Designing a minibinder against the SurA PpiC domain

Our target is the PpiC domain of the chaperone SurA from Vibrio vulnificus.

Target sequence: VTEVNARHILLKPTVILSDEGAQRELNEFIRRIRAGEATFGELAQQYSQDPGSAAQDGELGYQTPDLYVPEFKHQVETLPVGTISEPFKTVHGWHIVEVLD

Starting binder: QEINISEKEIFKADKFLNKYFREIEKLSEEEIESELSSDEIRFMIKYLKDYEENGGSGPGPATEKDLENTRIFLKILEKVLKRKNQ

The two are predicted to dock like this:
């Protein structure tokens, strides 16, 4: 069984955050990370709505991708190590993800 | 009843959840009562009940430990909310 070590930031569309709003925020996070203005981990701690990983810099730990929801599994299986995905949607909301190793 | 909550209150509730979810032993009734409004606590209770019902909110299933922490968090929040409503 191959395990993947990934981190992610989750934004859930809610009464106050639309689908488009969530995508816009995640694209801004990517811009800030690429510009060196913030780190992935800092933004996960500040903004991620996944309480299981937010305080750990968004880190999910080593996990088989088979346990992940379909679109997340696809991303971690295809994304080059060290590359941050574009925003993508799962049943839980909008994510960006980076495979760490 | 419907939860009447502002954007700032949701942000605060989310930060509080994230801070203690994996460090449940550090969660204090006193801190909840002093730091959080009844509306913020109601929001957190709703979120955690949905979390438990759905088996998590992350990309994979919640661990048994995460579900246990959810139950503990809920019990404490409900206790404090009851006190604040008196």
């Amino acid at each position: 069984v191959t395990e993947v070590n990934a981190r992610h930031i989750l934004l859930k569309p809610t009464v106050i955050l639309s689908d488009e709003g969530a995508q816009r925020e995640l694209n801004e996070f990517i811009r800030r990370i690429r510009a060196g203005e913030a780190t992935f981990g800092e933004l996960a701690q500040q903004y991620s709505q996944d309480p299981g990983s937010a305080a750990q810099d968004g880190e999910l730990g080593y996990q088989t991708p088979d346990l992940y929801v379909p679109e997340f599994k696809h991303q971690v299986e295809t994304l080059p190590v060290g590359t941050i995905s574009e925003p993508f949607k799962t049943v839980h909301g909008w994510h960006i993800v980076e495979v760490l190793d | 009843q419907e939860i009447n909550i502002s954007e700032k209150e949701i942000f605060k509730a989310d930060k509080f959840l994230n801070k203690y979810f994996r460090e449940i032993e550090k969660l204090s009734e006193e801190e909840i009562e002093s730091e959080l409004s009844s509306d913020e606590i109601r929001f957190m209770i709703k979120y955690l009940k949905d979390y438990e019902e759905n088996g998590g909110s992350g990309p994979g299933p919640a661990t048994e430990k995460d579900l246990e922490n959810t139950r503990i968090f809920l019990k404490i929040l409900e206790k404090v909310l009851k006190r604040k409503n008196q």

Every structure and binding effect described here is predicted by computation, and none has been measured in the laboratory.

1. We begin with K15T in the binder's first helix, plus G58T and P59W in a loop. The starting design has no reliable pose, so we cannot say what the old residues touch. Predicted binding after these mutations deteriorates. The variant cannot be placed reliably either, so contacts offer no explanation, and the start remains our working design.

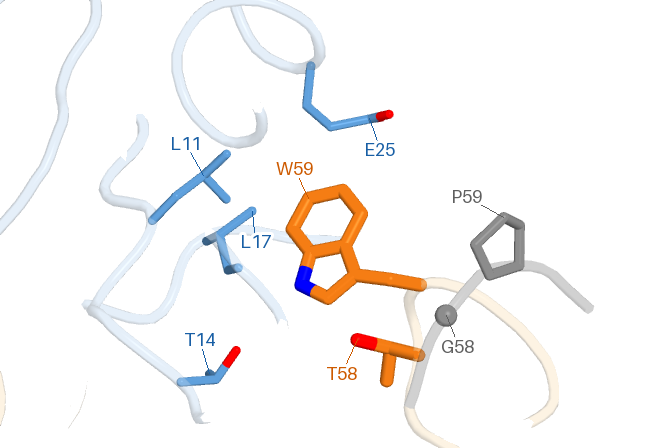
P59W and G58T near target Leu11, Thr14, Leu17 and Glu25, with the old binder overlaid on the new pose, old side chains in gray, new ones in orange and target residues in blue. The close-ups each come from a single predicted structure, whose polar contacts are dashed; a bond that most other predictions lack is treated as absent in the text.

2. Next come I10M and D14M in the first helix and S57A in the loop, again with no old contacts to consult. Under these mutations, modelled binding is far better, and this becomes the working design. We now have a credible pose: binder Met10 rests on target Ile16 and Leu17, Met14 lies against target Gln49, and Ala57 grazes target Leu10, Gln49, Asp50 and His92. Flexible, nonpolar methionine plausibly suits those two aliphatic side chains, but we cannot credit any one mutation.

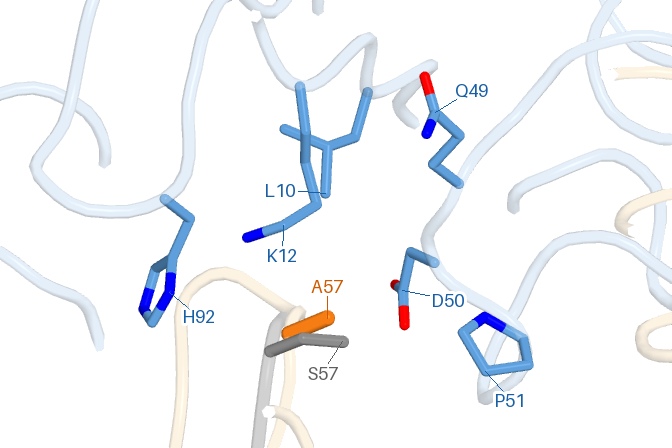
S57A with target Leu10, Lys12, Gln49, Asp50, Pro51 and His92.

3. Now take Y47E in the third helix, where binder Tyr47 leans on target Lys12 and Pro51 and hydrogen bonds to the backbone of Gln49. In the prediction, this neither helps nor hurts binding, and we keep the tyrosine. Glu47 forms a salt bridge with target Lys12, while binder Asn18 and Arg22 gain hydrogen bonds to the target's Gln45 backbone and Gln56, respectively. The new polar contacts may roughly repay what is lost.

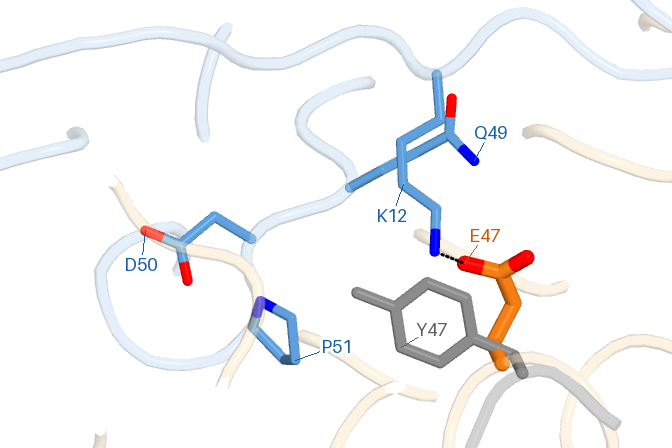
Y47E with target Lys12, Gln49, Asp50 and Pro51.

4. N18M replaces a first-helix asparagine that hydrogen bonds to the backbone of target Ser48 and touches Ala54. Computed binding deteriorates, so Asn18 stays. Methionine spreads over target Gln49, Asp50, Pro51 and Ala54, but the hydrogen bond goes. Binder Leu17 and Tyr47 also lose target Pro51, and binder Phe21 loses Gly52. The longer side chain probably sacrifices a polar anchor and displaces its neighbours.

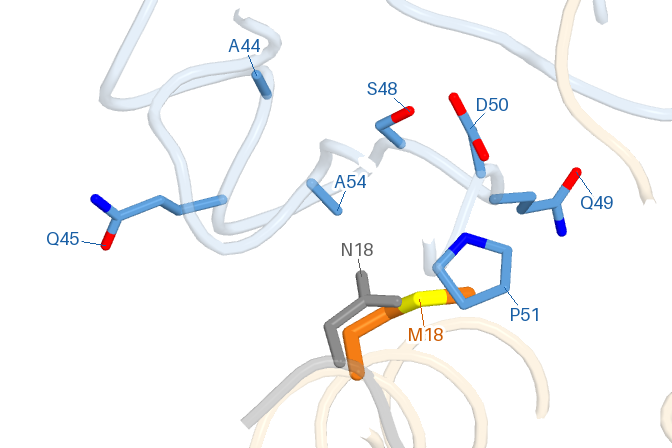
N18M with target Ser48, Gln49, Asp50, Pro51 and Ala54.

5. Here we combine R22L, Y47L and P61M. Binder Arg22, just past the first helix, sits against target Gly52 and hydrogen bonds to its backbone. Binder Tyr47 meets target Lys12, Gln49 and Pro51, and loop residue Pro61 brushes target Leu67. Under these mutations, predicted binding is worse, and we keep none. Leu22 touches target Ala55 and Gln56, Leu47 touches Gln49, and Met61 finds no lasting partner. Leucine side chains cannot make the two hydrogen bonds, which may outweigh a new salt bridge between binder Glu7 and target Arg24.

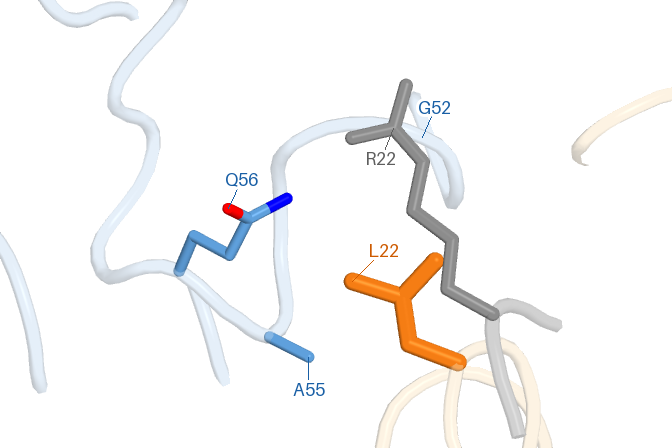
R22L with target Gly52, Ala55 and Gln56.

6. Consider M44A, A57F and L67R. Binder Met44 and Leu67, in the third and fourth helices, have no stable target contact, while Ala57 skims the surface around target Gln49 and His92. The combination slightly hurts modelled binding and is set aside. Phe57 reaches target Lys12, the other two positions still lack partners, and binder Leu17 loses target Pro51. The cause could be the bulky ring or changes within the binder's own helices.

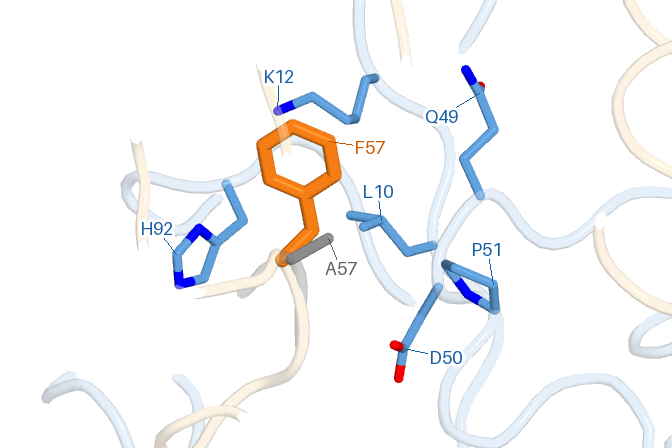
A57F with target Leu10, Lys12, Gln49, Asp50, Pro51 and His92.

7. This variant carries F21R, F43W and G58Y. In the first helix, binder Phe21 covers target Pro51 and Gly52; in the third, Phe43 meets target Ile16; and in the loop, the Gly58 backbone hydrogen bonds to target His92. Predicted binding deteriorates sharply, so the working design stands. No reliable pose remains. Putting charge on a nonpolar contact, enlarging a ring or restricting a flexible glycine could each be responsible.

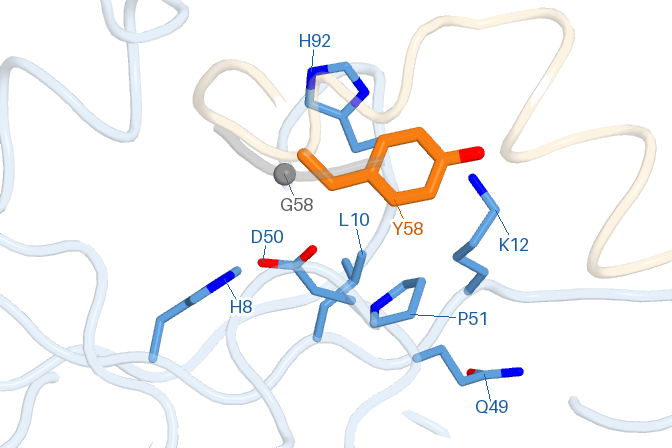
G58Y with target His8, Leu10, Asp50 and His92.

8. P59Y changes a loop proline that nestles among target His8, Leu60, Tyr68 and Phe72 and shares a backbone hydrogen bond with Val69. Under P59Y, computed binding is worse, and proline stays. Tyrosine retains all those partners and adds a hydrogen bond to target Asp50, so the contacts do not explain the result. Perhaps proline's rigid ring helps hold the loop in shape.

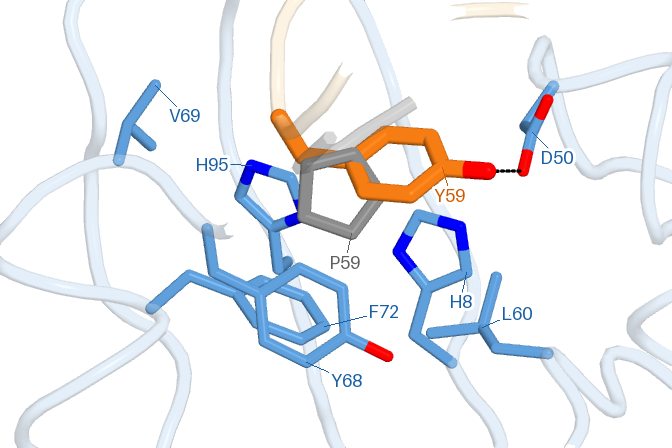
P59Y with target His8, Asp50, Leu60, Tyr68, Val69 and Phe72.

9. We turn to E7W, M10T and F21Y, all in the first helix. Binder Glu7 touches target Ile16 and lies near the like charge of Glu25. Met10 covers target Ile16 and Leu17, and Phe21 covers target Pro51 and Gly52. Together the mutations badly hurt predicted binding and are dropped. Trp7 lies across target Leu11, Pro13, Leu17, Gly21 and Ala22, while Thr10 keeps only Leu17 and Tyr21 only Pro51. Notice that target Ile16 loses binder positions 5, 7, 10 and 43. Uncovering that hydrophobic side chain is a likely cost.

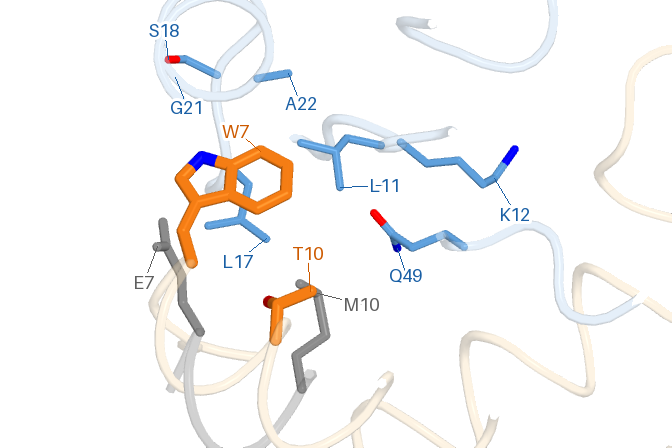
E7W and M10T with target Leu11, Leu17, Gly21, Ala22 and Gln49.

10. F43I alone alters the third-helix ring that rests on target Ile16. Modelled binding deteriorates, and we retain Phe43. Isoleucine makes only glancing contact with Ile16, suggesting that this position needs reach as well as nonpolar character.

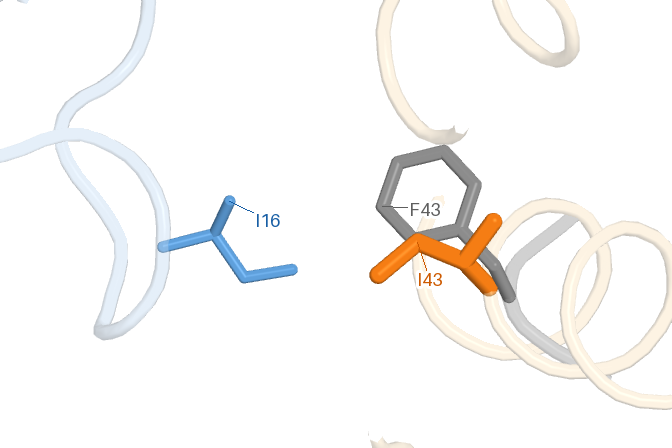
F43I with target Ile16.

11. Next are I5L, M10F and R22K. Binder Ile5, ahead of the first helix, touches target Ile16, Met10 touches Ile16 and Leu17, and Arg22 bonds to the target's Gly52 backbone. Under these mutations, predicted binding is worse, and the working design is unchanged. Leu5 scarcely reaches target Ile16, Phe10 trades target Leu17 for Gln49, and binder Phe43 leaves Ile16. Lys22 preserves the hydrogen bond, so looser packing around Ile16 seems the likelier cause.

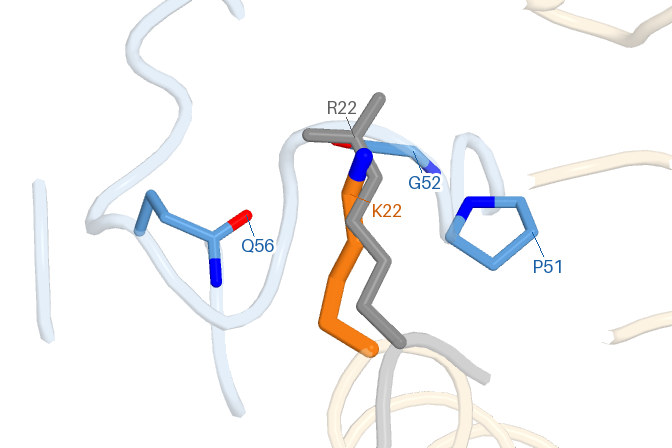
R22K with target Pro51, Gly52 and Gln56.

12. Now M10F comes by itself, replacing the methionine on target Ile16 and Leu17. It greatly hurts computed binding, so Met10 stays. Phe10 again meets target Ile16 and Gln49, while binder Glu7 and Phe43 both lose Ile16. The rigid ring probably fits this shared patch less well than a flexible chain, and it could account for the previous variant's decline.

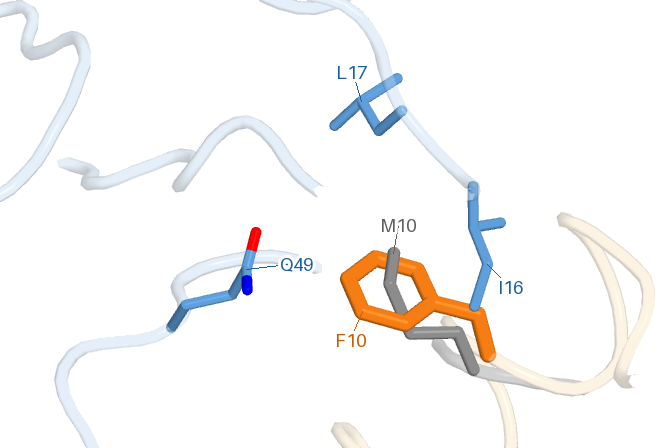
M10F with target Ile16, Leu17 and Gln49.

13. Take E7L, Y47E and G60I together. Binder Glu7 sits on target Ile16 near Glu25, Tyr47 meets target Lys12, Gln49 and Pro51, and loop residue Gly60 grazes target Leu67 and Tyr68. Predicted binding improves, and all three enter the working design. Leu7 rests on target Leu17, Glu47 pairs with target Lys12, and Ile60 fits against target Leu60, Gln63 and Tyr68. Some contacts lapse: binder Met10 with target Leu17, Phe43 with Ile16, and Gly58 with His92. Since Y47E alone makes little difference, the gain probably comes from relieving charge repulsion at position 7, filling space at 60, or both.

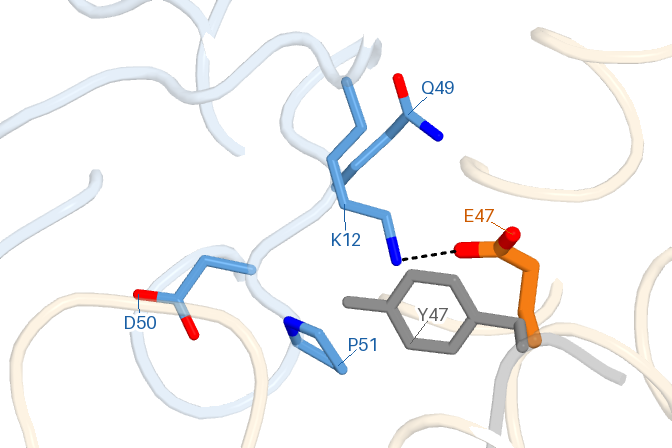
Y47E with target Lys12, Gln49, Asp50 and Pro51.

14. R22K now stands alone, replacing an arginine that touches target Gly52 and hydrogen bonds to its backbone and to Gln56. Under R22K, modelled binding is slightly better, and we carry it forward. Lysine keeps both Gly52 interactions and lies against Gln56 instead of bonding to it. Its slimmer tip may fit more easily, though the contacts do not clearly explain this small gain.

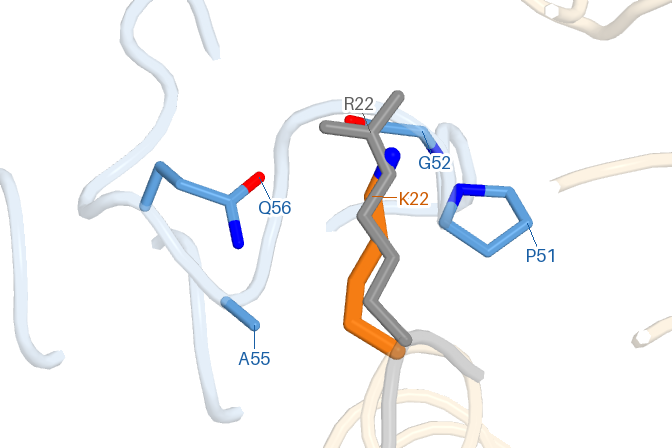
R22K with target Pro51, Gly52, Ala55 and Gln56.

The best design overall is variant 14, carrying E7L, I10M, D14M, R22K, Y47E, S57A and G60I. It is predicted to bind far better than the start, with a confidently modelled interface.

Final binder: QEINISLKEMFKAMKFLNKYFKEIEKLSEEEIESELSSDEIRFMIKELKDYEENGGAGPIPATEKDLENTRIFLKILEKVLKRKNQ

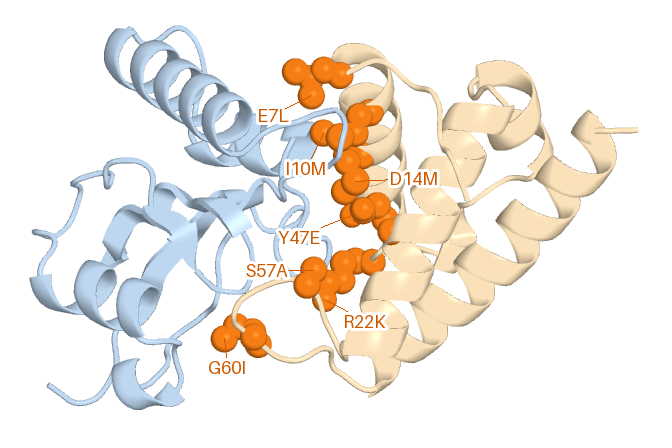
The final complex, with the target pale blue, the binder pale orange and side chains that differ from the start as orange spheres.

So what does this target want? Around its Ile16 and Leu17, the predictions favor aliphatic binder side chains: Ile5, Leu7 and a flexible Met10. Along its Gln49 and Pro51, they favor nonpolar cover from binder Met14, Leu17, Phe21 and Tyr51, flanked by Asn18 and Lys22 donating hydrogen bonds to the target backbone. Binder position 47 accepts tyrosine or glutamate beside target Lys12. In the binder's loop, the favored arrangement is Gly58, whose backbone again bonds to target His92 in the final model, followed by Pro59 and Ile60 against target Leu60 and Tyr68.

The predictions argue against phenylalanine at binder position 10, methionine at 18, a shorter side chain such as isoleucine at 43, and tyrosine at 59. More broadly, they tend to disfavor bulk that gains contacts for one residue while pulling its neighbours off target Ile16 or Pro51.